Student: The target is cilia- and flagella-associated protein 161 from Euacanthomorphacea.

Target sequence: MAQRTVFSSNVKVGNWNEELLRQEESKKAYLDKKERGQLVTQKIDFLKQNMLGPVNLSITTDGRLHFGDVVMLVNMGGENRECSAVSINADVNNLIRIPSPGIQSPCGVSAGRGILPCRRTAFIITSVDRSPEGSTLLYEQSFALTTTSGFARGLYLTSDIKSFGKCALISRLQEVTLVEEGSFLSWWKIVHFDPQERLEYEGQPVPADVKVVIIHCKTNQALAVMGDHIRLGMTTYGKEYEVTAHTFLDSHKVEEDKNHWILCNPDPAGAGLVPLDHPESADDNKEPTQGNTDGI

Starting minibinder: SRLSREDRRFIRRVRRRLRRLRRRRRRRGDDDDYFTDSERTLFILFRPFERLSRGDEDTDQDEMELIMEMRDIIRSQ

Here is the predicted structure of the unmutated complex.
């Protein structure tokens, strides 16, 4: 040790003492954060554990949707059967920069392949017109979708007309977000998936577990899942897709599979929900999104 | 904010590992299924480390604390 000294022993000793004290101070601060659970990895693990915590979906006895029901919003993936569910997509980078005990708001959504009921995937059918709890949701009736209370904070699924600074990250279409305060921008309605049936079905009860289109009331754009891939900061499993509000019409003016959703309650017949990370279907689509973003 | 020789060597090793992982991802597309949890966590930690090294403000983060966290991840593999 002393043989490697280039400077005078007094100067070297003083510099070593300052450096050792700095190193000890940093090590002490690190261990203190680790003991308090404030390391970045500990915050990420806490977020994952809470967001993947199980949630019971509402049970229907009449086969219909009701205000107050806890549901999942599932797109069945068309012919390819790439099923996905609307999910909370909190930005992990904000967690690293700003300490927080829970999810940040406003925050994003994505369509995840993990379609088991949890805090991340559970939404509540919420009244915007003073319809009582337990009353039946009707076709064309305005309603809101909120995340569960507690860790998921009861946030409102919200959208607005796209603009330069207010659009979906990858597709640049109309964005969908989660916000703390409900407003007219948080109003949605259910329409029958077949446009020719919509007049007949207006005002009728919406059945659970049937294919529907979910329309944003202010903009008349339909909730959509995009085939684009988004890295999700809350989980390391599988592909996640961008969610937008944009109506995709075929040549017959009928909404495409991207706009078709099922509001899932547990099936009384025991059909179940599509499993998380379905292995046979997950590997069949090899057309990845070409993104330059490395962030989460 | 002054890194030792050992810490600089460690960071160079991490940077090299992350470059290899980015190369694999470009060949296979942007699919997170190809990363382990530890590899993904290294990506998450390295970005704020680089920002702090440039002098960007972050009230809760310190270069040495991020290095210690990355060392712990690699030791746990």
């Amino acid at each position: 040790m002393a043989q490697r000294t280039v400077f005078s022993s007094n100067v070297k000793v003083g510099n070593w003492n300052e450096e050792l004290l700095r190193q000890e101070e940093s090590k002490k601060a690190y261990l203190d954060k680790k003991e308090r659970g404030q390391l970045v990895t500990q915050k990420i693990d806490f977020l994952k554990q809470n967001m993947l915590g199980p949630v019971n979906l509402s049970i229907t006895t009449d086969g219909r949707l009701h205000f107050g029901d806890v549901v999942m919003l599932v797109n069945m993936g068309g012919e390819n059967r790439e099923c996905s569910a609307v999910s909370i997509n909190a930005d992990v980078n904000n967690l690293i920069r700003i300490p927080s005990p829970g999810i940040q708001s406003p925050c994003g959504v994505s369509a995840g392949r993990g379609i088991l009921p949890c805090r991340r995937t559970a939404f509540i059918i919420t009244s915007v017109d003073r319809s009582p709890e337990g009353s039946t949701l009707l076709y064309e009736q305005s309603f809101a979708l909120t995340t569960t209370s507690g860790f998921a904070r009861g946030l409102y699924l919200t959208s607005d007309i796209k603009s330069f600074g207010k659009c979906a990250l990858i597709s640049r279409l109309q964005e969908v977000t989660l916000v703390e305060e409900g407003s007219f921008l948080s109003w949605w309605k259910i329409v029958h998936f077949d446009p020719q049936e919509r007049l007949e079905y207006e005002g009728q009860p919406v059945p659970a577990d049937v294919k529907v289109v979910i329309i944003h009331c202010k903009t008349n754009q339909a909730l959509a899942v995009m085939g684009d891939h988004i890295r999700l900061g809350m989980t390391t499993y599988g592909k996640e897709y961008e969610v937008t509000a944009h109506t995709f019409l075929d040549s017959h003016k009928v909404e495409e599979d991207k706009n078709h959703w099922i509001l899932c309650n547990p099936d009384p017949a025991g059909a179940g929900l599509v499993p998380l990370d379905h292995p046979e279907s997950a590997d069949d689509n090899k057309e990845p999104t070409q993104g330059n973003t490395d962030g989460i | 904010s002054r890194l030792s020789r050992e810490d600089r060597r460690f960071i160079r090793r991490v940077r090299r590992r992350l470059r290899r992982l980015r190369r694999r991802r470009r060949r296979r597309g942007d699919d997170d299924d190809y990363f382990t949890d530890s590899e993904r966590t290294l990506f998450i930690l390295f970005r704020p480390f680089e920002r702090l090294s440039r002098g960007d403000e972050d009230t809760d983060q310190d270069e040495m604390e991020l290095i210690m966290e990355m060392r712990d991840i690699i030791r746990s593999q």

How does this 77-residue binder sit?

Tutor: Its second helix lies against target V40, T41, I44, V92 and I96. Its third runs along target S26, Y30 and K33, with binder E69 hydrogen-bonding to the backbone of target V40 and T41. All structures and binding outcomes here are computed, not measured.

Student: Is predicted binding preserved, improved, or reduced following I to Q at position 73?

Tutor: Reduced. Binder I73 rests against target T41, and with glutamine no reliable pose emerges. Losing a nonpolar contact may be the cause. The starting design remains the current lead.

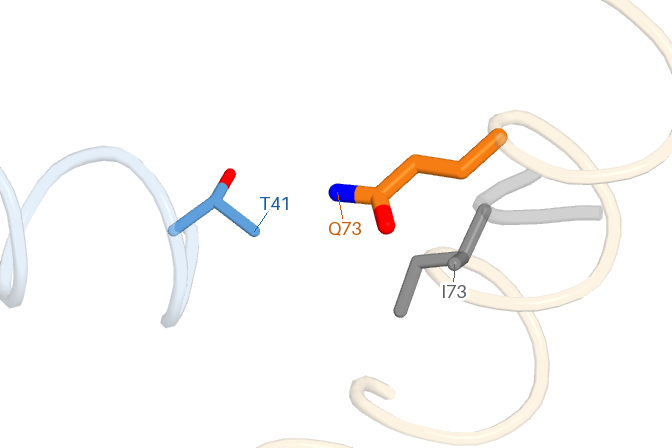
I to Q at position 73 near target T41, with the old side chain gray, the new orange and target residues blue. Only one of the repeated predictions is pictured each time, with dashes for its possible hydrogen bonds; a bond that most other predictions lack is treated as absent in the text.

Student: Does D to E at position 62 weaken the modelled interaction?

Tutor: No, it is predicted to tighten greatly, making this the current lead. Aspartate only grazes target S26, while the longer glutamate reaches target I96. The pose also shifts, bringing binder F35 against target M234 and binder L45 against target T41, so the benefit may come from the overall reseating.

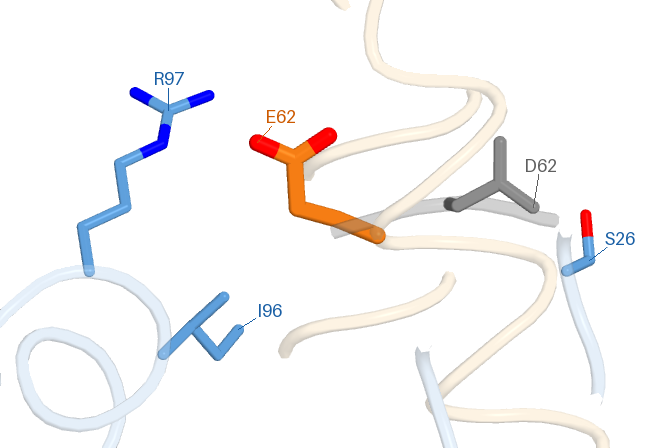
D to E at position 62, with target S26, I96 and R97.

Student: Would E to N at position 57 with E to I at position 62 be a predicted gain or loss?

Tutor: Neither one, so the current lead stays. Position 57 loses its salt bridge to target R97, and I62 only brushes target I96 and R97. A new bridge from binder D32 to target R231 may compensate.

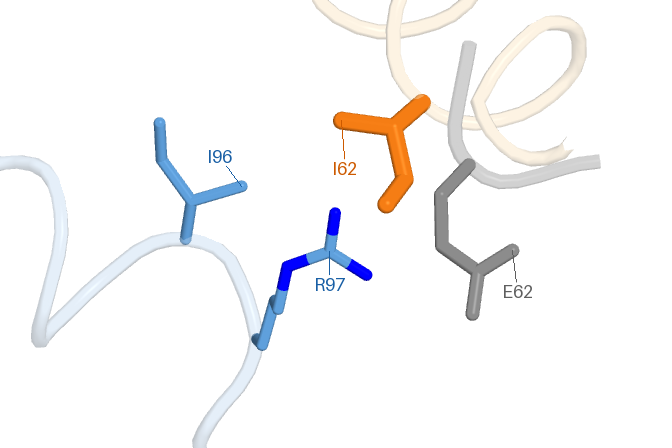
E to I at position 62, with target I96 and R97.

Student: How does predicted binding fare after R to D at position 19, Y to D at position 34 and E to Q at position 65?

Tutor: It improves greatly, and all three edits carry forward. Neutral Q65 trades a salt bridge with target K33 for a hydrogen bond and settles against target Y30, L39 and I96. An amide may suit those nonpolar neighbours better than a charge. Positions 19 and 34 have no lasting target contact before or after, but this trial cannot apportion credit.

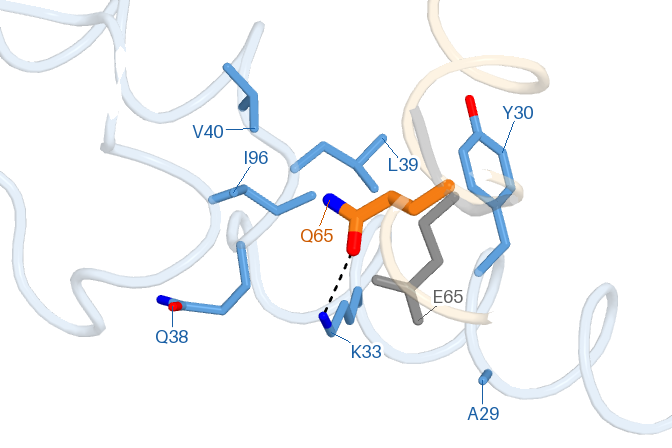
E to Q at position 65, with target Y30, K33, L39 and I96.

Student: Do D to E at position 32, L to V at position 45 and I to Q at position 73 weaken the predicted interaction?

Tutor: Yes, severely. In the current lead, L45 lies against target V40 and T41, while D32 and I73 make only glancing contacts. The variant cannot be placed reliably. Shorter valine may fail to fill leucine's space, but Q73 has already hurt on its own.

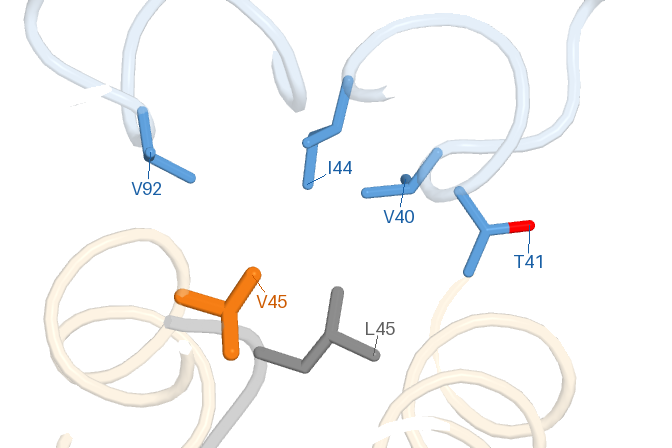
L to V at position 45, with target V40, T41, I44 and V92.

Student: Would R to L at position 40, E to H at position 57 and E to A at position 69 be a gain or a loss?

Tutor: A large predicted loss. L40 keeps arginine's contacts with target M234 and G238, but H57 drops the bridge to target R97. Alanine cannot make E69's hydrogen bonds to target V40 and T41, plausibly removing an anchor, though any of the edits could contribute.

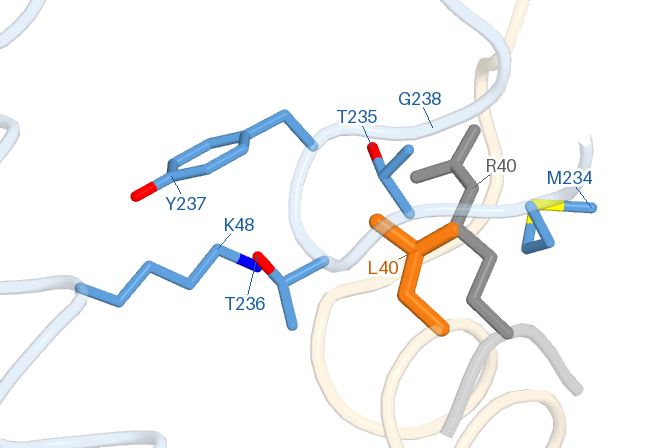
R to L at position 40, with target M234, Y237 and G238.

Student: Is predicted binding preserved, improved, or reduced following D to L at position 30, D to A at position 32 and M to F at position 68?

Tutor: Preserved, and the edits are not kept. Position 30's backbone hydrogen bond moves from target K239 to R231, and A32 meets target M234 and G238. F68 covers target S26, K27 and Y30 much as methionine does, suggesting either nonpolar side chain fits.

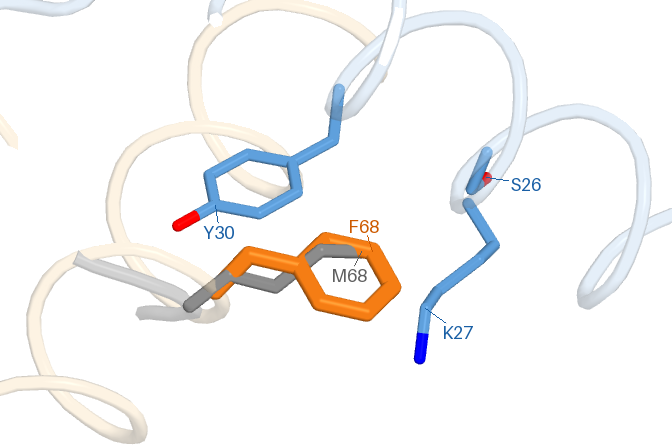
M to F at position 68, with target S26, K27 and Y30.

Student: Do D to E at position 37 and P to L at position 48 weaken the interaction?

Tutor: No, it is predicted to tighten, and both edits join the current lead. E37 reaches target K48 for a salt bridge that the shorter aspartate lacks. Where proline skims target N93, leucine sits against both N93 and I96. Removing proline may also steady the second helix.

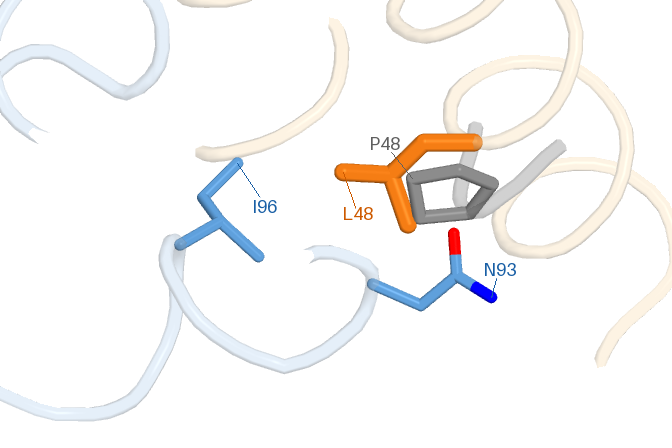
P to L at position 48, with target N93 and I96.

Student: Would D to A at position 32 with M to E at position 64 be a predicted gain or loss?

Tutor: Neither one. Alanine gives up a salt bridge to target R113 and contact with K239. Position 64, previously unengaged, gains a bridge to target R22 and a hydrogen bond to S26. These may cancel, and the current lead stands.

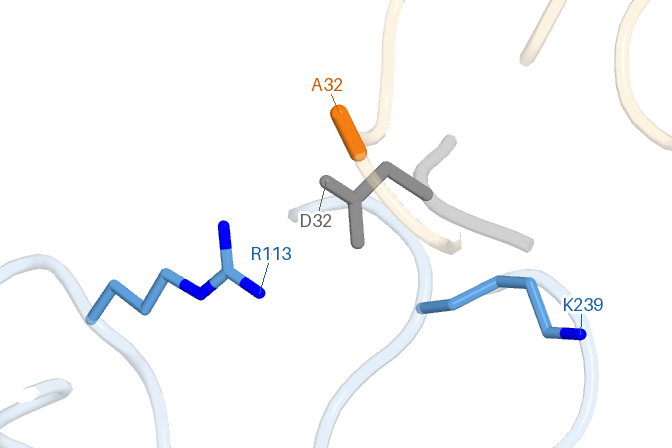
D to A at position 32, with target R113 and K239.

Student: What happens to predicted binding with R to L at position 40 alone?

Tutor: It is sharply reduced. Binder R40 lies along target M234, Y237 and G238, and leucine leaves no dependable pose. Removing a positive charge near target K48 might seem helpful, but arginine's reach or leucine's shape may matter more.

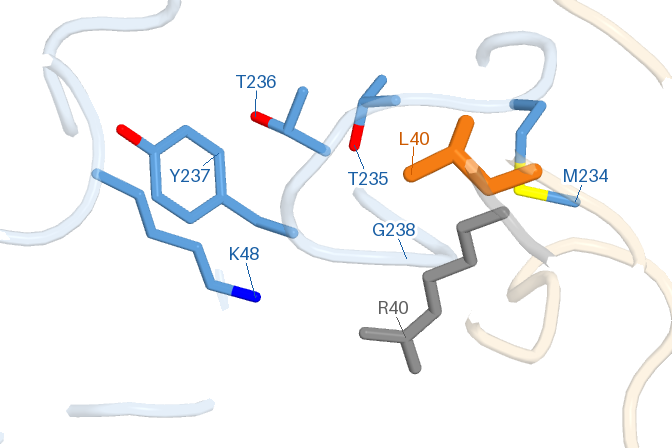
R to L at position 40, laid onto the earlier design's pose, with target K48, M234, Y237 and G238.

Student: Do Q to W at position 65 and E to L at position 69 weaken the modelled interaction?

Tutor: Yes, greatly. Both new side chains find contacts around target Y30, but the hydrogen bonds to target K33, V40 and T41 vanish, as does binder D72's bridge to target K34. Nonpolar bulk seems a poor substitute for these polar links.

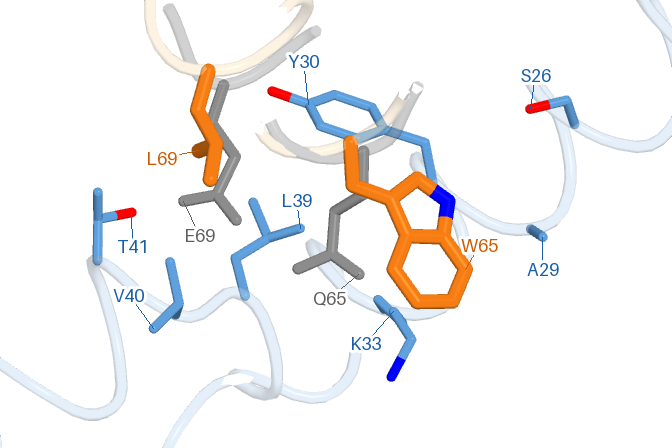
Q to W at position 65 and E to L at position 69, with target Y30, K33, V40 and T41.

Student: Would T to N at position 59, M to E at position 64 and M to F at position 68 be a predicted gain or loss?

Tutor: Neither, so none is kept. N59 gains a hydrogen bond to target R97, E64 again engages target R22 and S26, and F68 takes methionine's place against target Y30. The contacts don't explain why these additions bring no benefit.

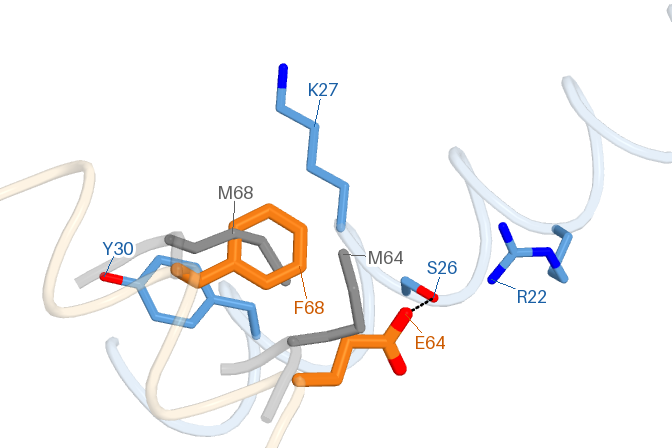
M to E at position 64 and M to F at position 68, with target R22, S26, K27 and Y30.

Student: Is predicted binding preserved, improved, or reduced following E to L at position 62 and D to E at position 72?

Tutor: Preserved, with no change to the current lead. L62 retains contact with target I96 but cannot bridge to R97. E72 loses aspartate's hydrogen bond to target Y30 and bridge to K34. Added packing by binder L45, Q65 and E69 may offset this.

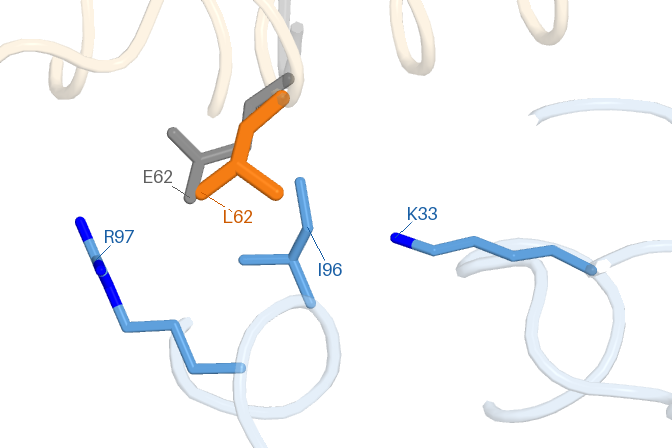
E to L at position 62, with target K33, I96 and R97.

Student: Do L to Y at position 52 and E to D at position 62 weaken the predicted interaction?

Tutor: No, it is essentially unaffected, and neither edit carries forward. Y52 closes on target I96 as binder L48 leaves it. D62 keeps glutamate's contacts with target I96 and R97, so glutamate's earlier advantage may depend on the surrounding design.

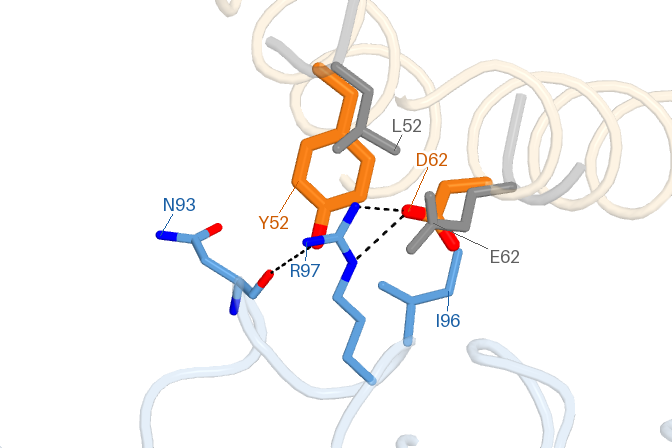
L to Y at position 52 and E to D at position 62, with target N93, I96 and R97.

Student: Would E to Q at position 37, L to T at position 45 and E to M at position 69 be a gain or a loss?

Tutor: A large predicted loss, with no trustworthy pose. The edits remove the charge facing target K48, the leucine against target V40 and the carboxylate holding the target backbone. Their individual costs cannot be separated.

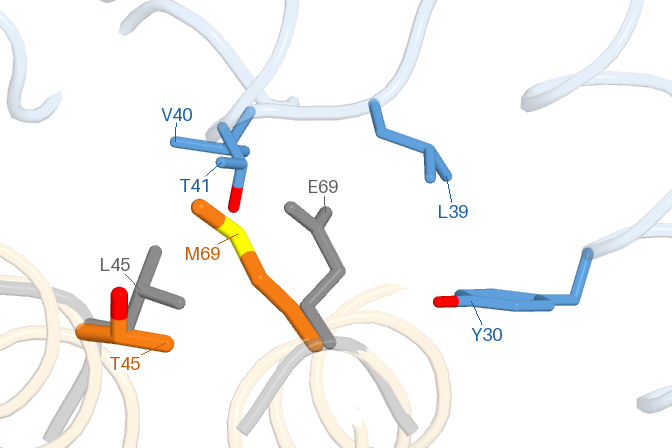
L to T at position 45 and E to M at position 69, laid onto the earlier design's pose, with target Y30, L39, V40 and T41.

Student: Is predicted binding preserved, improved, or reduced following R to I at position 40 and R to E at position 51?

Tutor: Preserved, so the current lead holds. I40 keeps contact with target G238 and exchanges M234 and Y237 for T236. E51 hydrogen-bonds to target N93, which arginine hardly reaches. Isoleucine may fit better than leucine, or E51 may compensate.

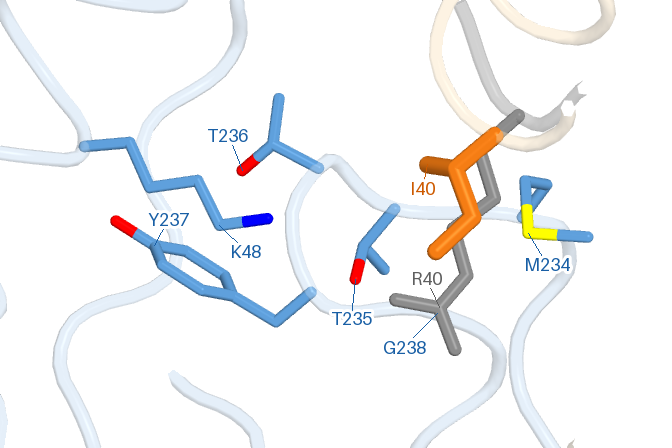
R to I at position 40, with target M234, T236 and G238.

Student: Which design comes out best overall?

Tutor: The one carrying D19, D34, E37, L48, E62 and Q65, which is predicted to bind far better than the start.

Final sequence: SRLSREDRRFIRRVRRRLDRLRRRRRRRGDDDDDFTESERTLFILFRLFERLSRGDEDTDQEEMQLIMEMRDIIRSQ

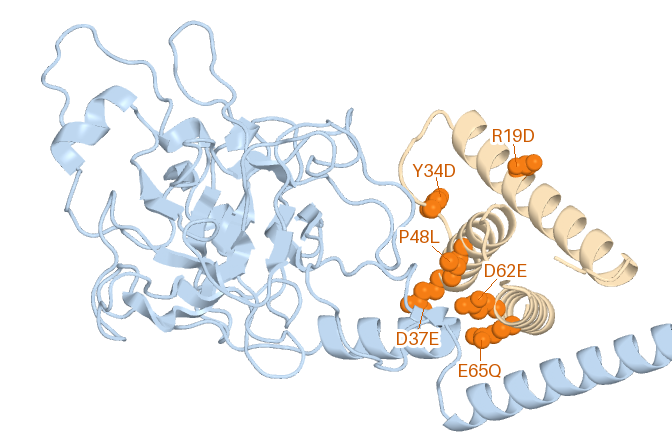
The final complex, with the target pale blue, the binder pale orange and side chains differing from the start as orange spheres.

Student: What does this target want from a binder?

Tutor: The predictions favor polar anchors amid nonpolar packing. On the binder's third helix, that means E69 hydrogen-bonding to the backbone of target V40 and T41, Q65 meeting target K33, and a side chain at position 62, not necessarily acidic, reaching target I96. On the second helix, they favor E37 opposite target K48, L45 against target V40, and L48 against target N93 and I96. Most of this evidence comes from combined edits.

Positions 32, 64 and 68 appear tolerant, and extra polar contacts do not guarantee improvement. The predictions favor keeping binder R40 along the target loop around M234, although isoleucine is tolerated alongside E51. They argue against leucine at 40 and glutamine at 73 and, less directly, against smaller side chains at 45 or nonpolar ones at 69.